Mutations in a minibinder designed against ribosomal protein bS6

The target is small ribosomal subunit protein bS6 from Verrucomicrobiota.

Target sequence: MHTKTYKASFILDTHNYNQPTETIIERLKTVITSIQGEILNVLDMGDKALSRVTKQKFTSGRYVQIDIKGPGSIPQVLKEKLRLDKTINRILIETI

Starting binder sequence: SEEEWRLPFYSPNIPPGELEIIIRRDKNGIYRLYVRRRGREEYIAETKSKNDIIIYALQYLRQQ

The two are predicted to dock like this:
């Protein structure tokens, strides 16, 4: 068994649930470490309002990226652990 | 030059297996985002920035 490095990208819903970004990020870190993930970097990218994908503006949200070193199960287990957390709107995971 | 990635994602409104997020990088360093549904692939966006193409993918998922 060998570890892999991932970049997990999140949209956080800070507005509908009145939770500060920092609180949500700390919860993400706790979940990631509980599933054998090592936090390598956290990047809070702020709100993103600009999109070239459509002419319509997307709803604002907080974008955060976390680099994780850990087992091959990280993409599956992270999604499972977070699917009921309504402050986590979307997750996309890249192996790097 | 790297060619293609299929990225795991979570989106509350998309059943497992319904949609694939595909990113391709060409030899000139352009990242292109595609979405595949029921065997059909649709071009969505492109950029020279890997981080931007990931953001575009997330924005696409949110609009679904």
């Amino acid at each position: 068994m060998h570890t892999k490095t991932y970049k997990a990208s999140f949209i956080l819903d800070t507005h509908n649930y009145n939770q500060p970004t920092e609180t949500i990020i700390e919860r993400l870190k706790t979940v990631i470490t509980s599933i054998q993930g090592e936090i390598l970097n956290v990047l809070d990218m702020g709100d993103k309002a600009l999109s070239r994908v459509t002419k319509q503006k997307f709803t604002s949200g907080r974008y955060v990226q976390i680099d994780i070193k850990g087992p091959g199960s990280i993409p599956q287990v992270l999604k499972e652990k977070l699917r009921l957390d309504k402050t986590i709107n979307r997750i996309l995971i890249e192996t790097i | 030059s790297e060619e293609e990635w299929r990225l795991p994602f979570y989106s509350p409104n998309i059943p497992p297996g319904e949609l694939e997020i595909i990113i391709r990088r060409d030899k000139n360093g352009i990242y292109r985002l595609y979405v595949r549904r029921r065997g059909r692939e649709e071009y969505i966006a492109e950029t020279k920035s890997k981080n931007d193409i990931i953001i575009y993918a997330l924005q696409y998922l949110r609009q679904q």

All structures and outcomes described here are computed predictions, and none has been measured.

The first step changes I to L at position 55 and L to R at position 58, and the design ranks far worse. In the starting binder's helix, I55 rests on the target's M45 and Y63, while L58 sits among the target's S9, I11, Y63, R90 and L92. The variant cannot be placed reliably. A charge in this largely nonpolar patch is a plausible cause, although the mutations are not tested separately.

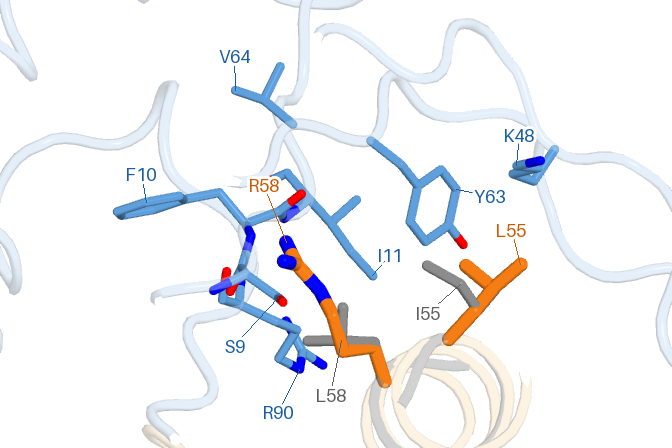
L58R and I55L, laid onto the earlier pose near the target's I11, Y63 and R90, with old side chains gray, new ones orange and target residues blue. Throughout, dashed lines are the polar contacts of just the one model drawn; the text goes by what most predictions agree on, which may be fewer bonds.

Step 2 changes P to L at position 12 and L to F at position 58. Predicted binding is far weaker, with no dependable arrangement of the two chains. The binder's P12 lies against the target's R90 and may stiffen its own loop. Leucine could loosen that loop, and phenylalanine may be too bulky for the space at 58.

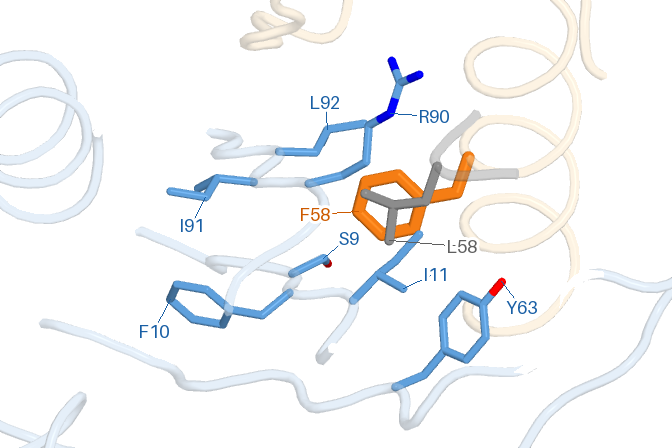
L58F among the target's S9, I11, Y63, R90 and L92.

Step 3, with F to Y at position 9 and S to E at position 11, ranks far worse. These binder loop residues start against the target's L92 and R90 respectively, the serine forming a hydrogen bond. Glutamate might seem a natural partner for arginine, yet the variant's placement is uncertain and no salt bridge can be inferred.

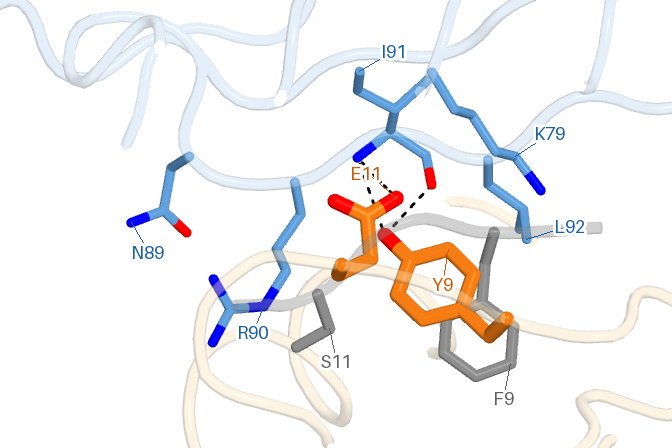
F9Y and S11E near the target's R90 and L92.

In step 4, K to E at position 50 and L to M at position 61 make predicted binding much weaker. The binder's K50 forms a salt bridge with the target's E94, and the backbone of its L61 hydrogen-bonds to the target's R90. No reliable complex emerges, perhaps because glutamate turns the attraction to E94 into repulsion.

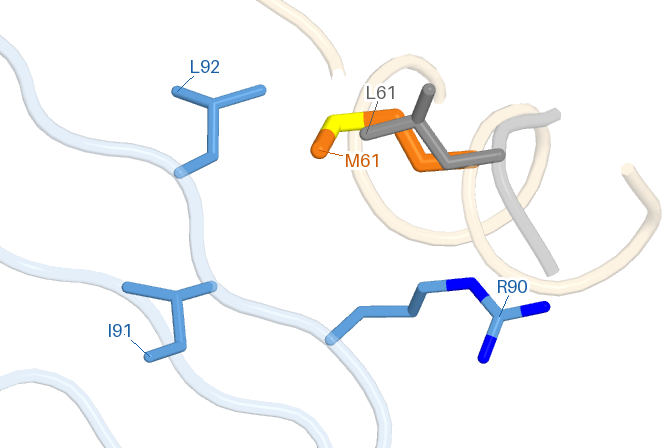
L61M, laid onto the earlier pose beside the target's R90, I91 and L92.

Step 5 pairs Y to F at position 56 with Q to W at position 59 and ranks far worse. The binder's Y56 touches the target's V53, while its Q59 hydrogen-bonds to the target's S51 and leans on F58. The variant has no trustworthy pose, and the bulk of tryptophan may be hard to accommodate.

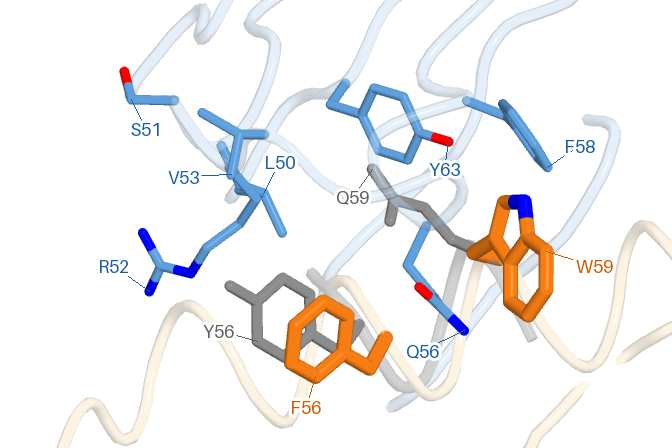
Q59W and Y56F near the target's S51, V53 and F58.

Step 6 changes I to E at position 44 and Q to M at position 59, and predicted binding is far weaker. The binder's I44, on a strand, contacts the target's V53. Glutamate puts a charge in that nonpolar spot, and methionine lacks glutamine's hydrogen-bonding amide. Either could explain why the binder no longer settles clearly on the target.

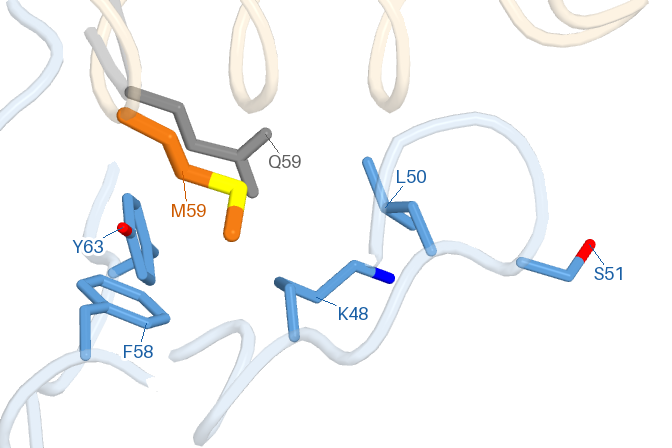
Q59M near the target's L50, S51 and F58.

With S to D at position 11 and Y to E at position 56, step 7 ranks much worse. One acid replaces the serine bonded to the target's R90, and the other replaces the ring against the target's V53. Aspartate may fit poorly, and glutamate is a poor match for valine, but the pose is too uncertain to say.

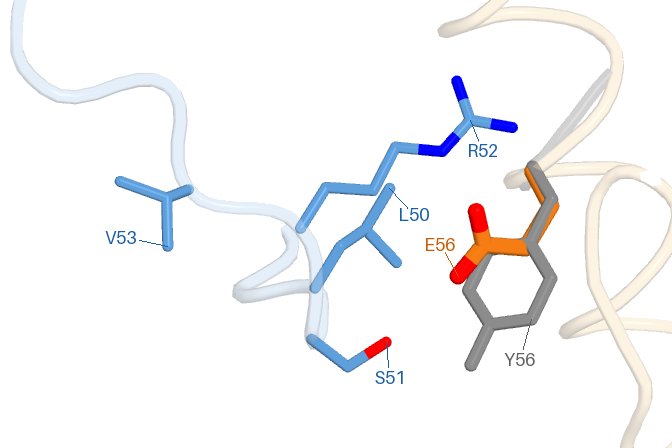
Y56E beside the target's L50, S51, R52 and V53.

Step 8 combines L to F at position 58 with Q to R at position 59. Predicted binding is far weaker. Both enlarge helix side chains facing the target, one toward its I11 and L92 and the other toward its S51 and F58. As in step 2, phenylalanine at 58 accompanies the loss of a reliable pose, which suggests crowding.

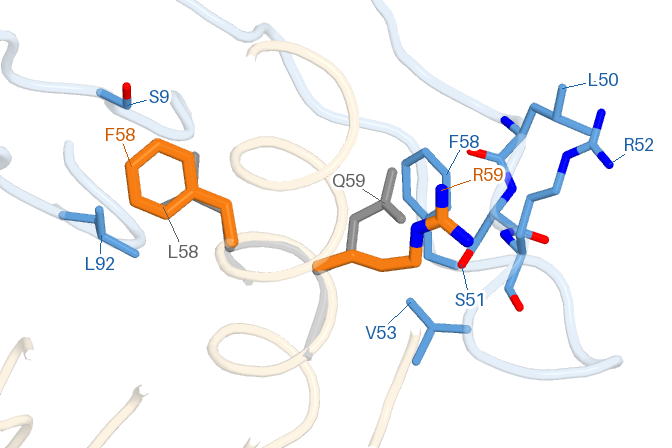
L58F and Q59R, laid onto the earlier pose near the target's S9, S51, F58 and L92.

Step 9 makes Y to F at position 10 and K to L at position 50, and ranks far worse. The binder's Y10 lies against the target's K79, R83 and I91, pairs backbones with I91, and hydrogen-bonds through its hydroxyl to the backbone of R83. Phenylalanine lacks that hydroxyl, and leucine offers no polar partner for the target's E94. Either loss may underlie the unresolved placement.

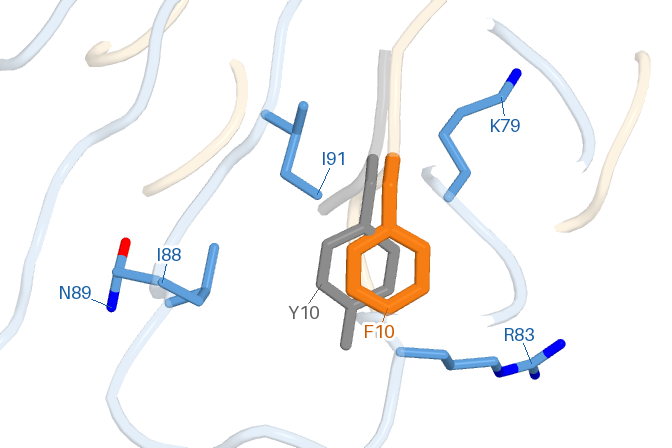
Y10F near the target's K79, R83 and I91.

Step 10 changes I to V at position 44 and R to F at position 62, and the design ranks worse. The shorter valine loses steady contact with the target's V53. The binder's R62 rests on the target's I11 and R90, hydrogen-bonds to the target backbone at T59 and S60, and bonds to R90 through its own backbone. Phenylalanine touches the target's I11, N89 and R90 but keeps none of these bonds, so packing alone may be insufficient.

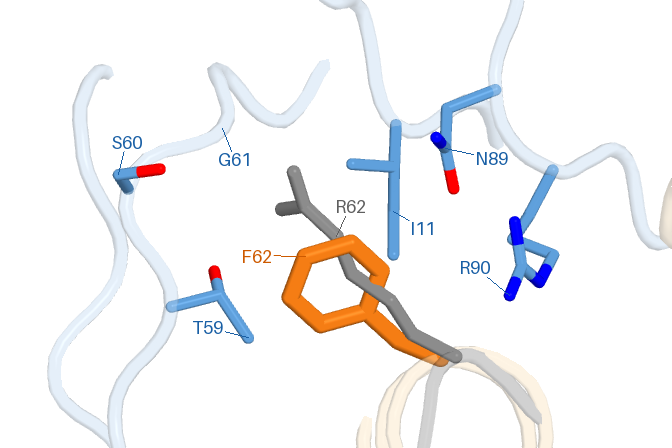
R62F near the target's I11, T59, S60, N89 and R90.

Predicted binding is far weaker in step 11, which joins S to E at position 11 with Q to Y at position 59. The original residues hydrogen-bond to the target's R90 and S51 respectively. Both replacements are larger and might disturb those contacts, though the variant gives no dependable structure to inspect.

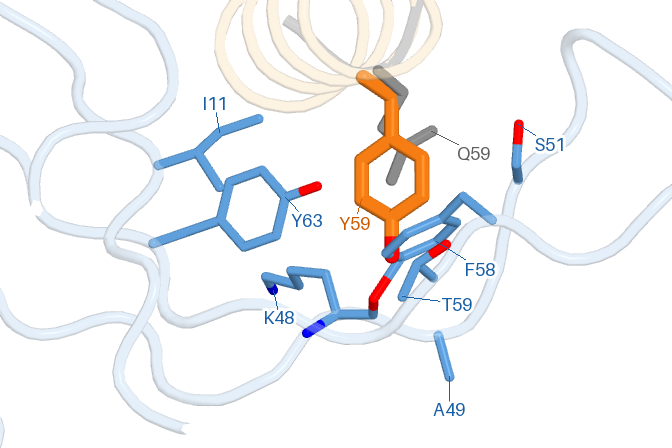
Q59Y, laid onto the earlier pose near the target's K48, S51 and F58.

Step 12, I to V at position 54 with L to T at position 61, ranks far worse. The binder's I54 packs against the target's L92, which valine may reach less well. Threonine favors helices less than leucine and could shift the backbone that bonds to the target's R90. The uncertain pose leaves both explanations open.

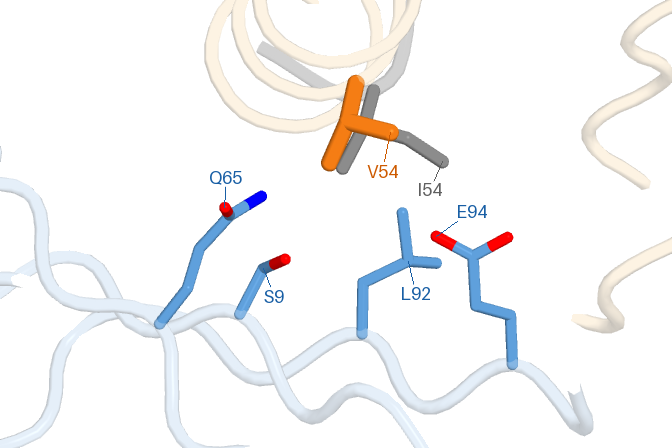
I54V near the target's S9, Q65, L92 and E94.

In step 13, F to E at position 9 and R to Y at position 62 leave predicted binding much weaker. A charge replaces the ring covering the target's L92, and a rigid ring replaces the flexible arginine beside the target's I11 and R90. Both seem poorly suited, and no convincing complex forms in the prediction.

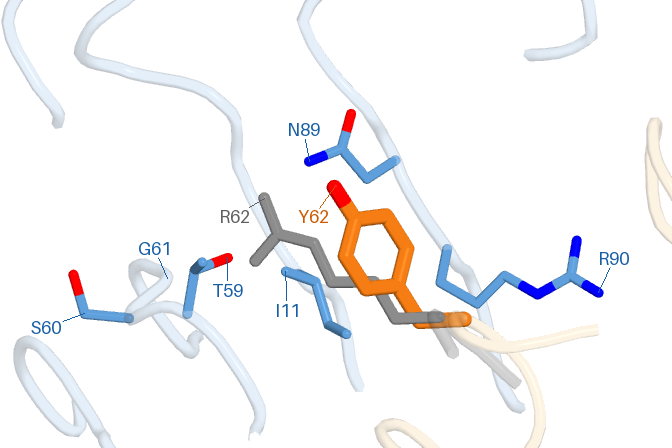
R62Y near the target's I11, T59, S60 and R90.

Step 14 changes L to V at position 7 and R to H at position 62, and ranks worse. On the binder's first strand, valine keeps leucine's contact with the target's L92 but loses E94. Histidine touches only the target's I11 and makes none of arginine's hydrogen bonds. The binder's P8 also leaves the target's P75, and new contacts from binder I55 and Y56 to the target's L50 apparently do not compensate. The starting sequence remains the best design so far.

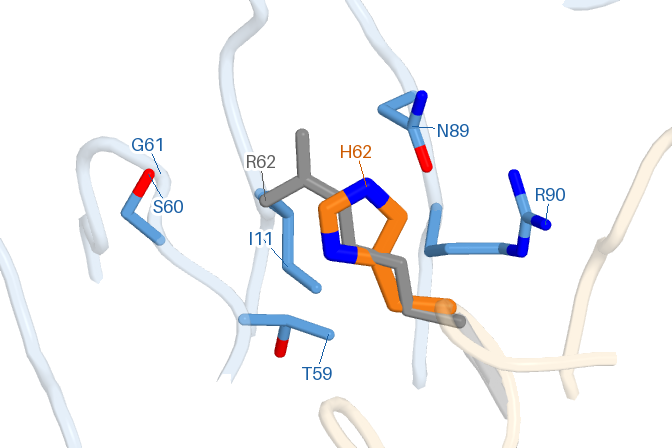
R62H near the target's I11, T59, S60 and R90.

Step 15 changes K to H at position 50 and R to K at position 62, and ranks better. Histidine trades the salt bridge with the target's E94 for a hydrogen bond. Lysine gives up the bonds to the target's T59 and S60 but, unlike the rings tried there, keeps the backbone bond to R90, while still packing on I11 and R90. The binder's I55 gains contact with the target's K48. Neither mutation can be credited alone, and both are carried forward.

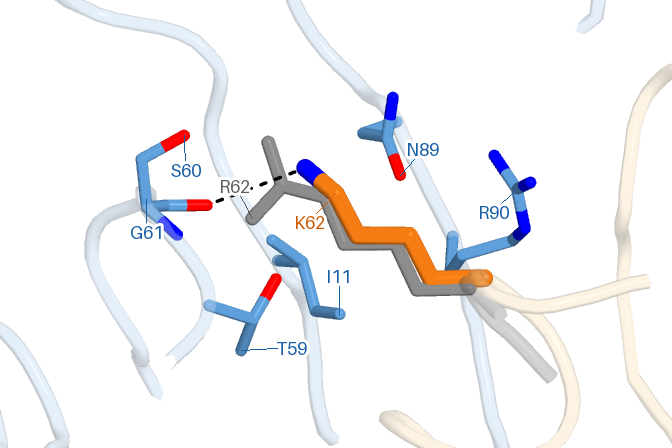
R62K near the target's I11, T59, S60 and R90.

Step 16 adds Y to L at position 56 and Y to W at position 60, and predicted binding is stronger. In the best design so far, Y56 touches the target's L50 and V53; leucine keeps only L50. Neither residue at binder position 60 contacts the target steadily. The binder's N51 gains a hydrogen bond to the target's Q65, while its I55 loses the target's K48. A small shift of the helix may be responsible. Both mutations are kept.

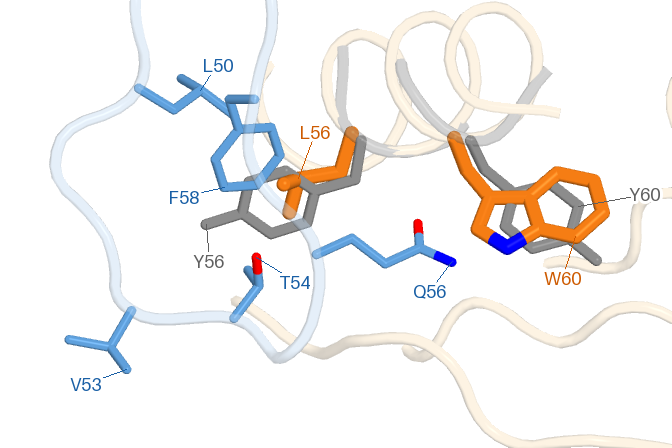
Y56L and Y60W near the target's L50, V53 and F58.

Step 17 makes S to D at position 11 and H to K at position 50, and ranks far worse than the best design so far. Serine's hydrogen bond to the target's R90 and histidine's to its E94 give way to an unreliable pose. Lysine at 50 is compatible with the starting complex, so suspicion falls mainly on aspartate. Both mutations are discarded.

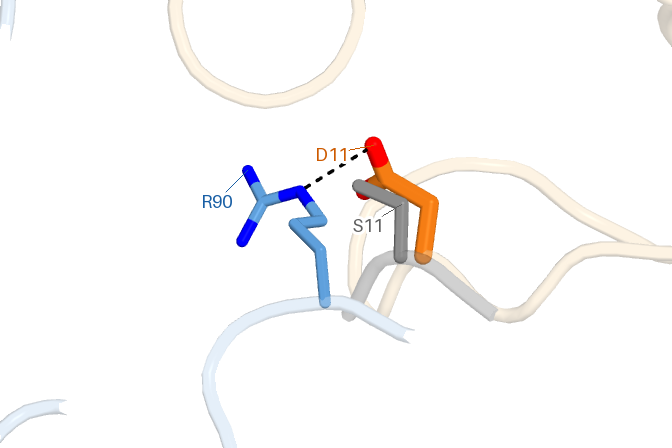
S11D beside the target's R90.

Step 18 changes W to S at position 5 and K to R at position 27, and the design ranks better. Neither the strand position nor the loop position touches the target steadily, before or after, so contacts do not explain the gain. Both mutations are retained.

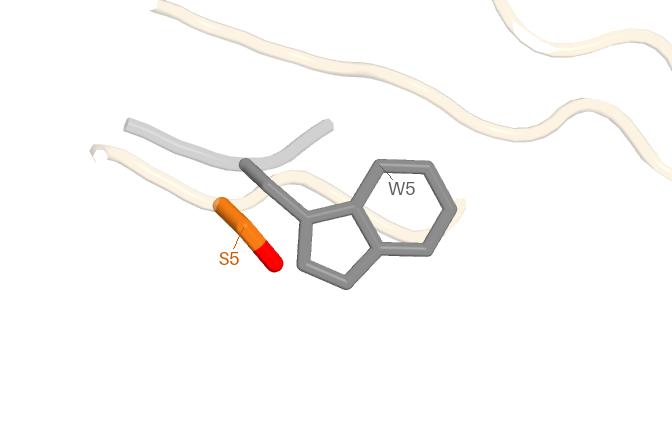
W5S, with no target residue close enough to be drawn.

The best design overall combines steps 15, 16 and 18. It ranks far better than the start, and its interface is predicted with confidence.

Final binder sequence: SEEESRLPFYSPNIPPGELEIIIRRDRNGIYRLYVRRRGREEYIAETKSHNDIIILALQWLKQQ

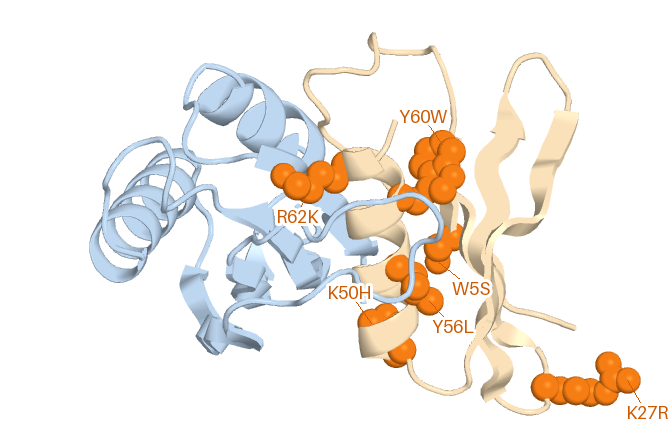
The final complex, with the target pale blue, the binder pale orange and side chains that differ from the start as orange spheres.

The predictions favor a binder that covers the target's strands with a loop and a helix, although paired mutations make each individual preference an inference. In and beside the loop, binder P8 and Y10 pair backbones with the target's I93 and I91, nonpolar L7 and F9 cover the target's L92, and a small, neutral S11 meets the target's R90 alongside P12. Tyrosine at 10 supplies both a ring and a hydroxyl for the target's K79 and R83 region.

In the helix, the predictions favor aliphatic I54, I55 and L58 against the target's I11, M45, Y63 and L92, with histidine at 50 bonding to the target's E94. They also favor leucine at 56, glutamine at 59, which finally rests on the target's L50, and leucine at 61, whose backbone bonds to the target's R90. A flexible lysine at 62 bonds to the target's N89 and, through its backbone, to R90. The substitutions to avoid, on these predictions, are acids at binder position 11, bulk or charge at 58, rings at 59 or 62, and acidic or purely nonpolar residues at 50.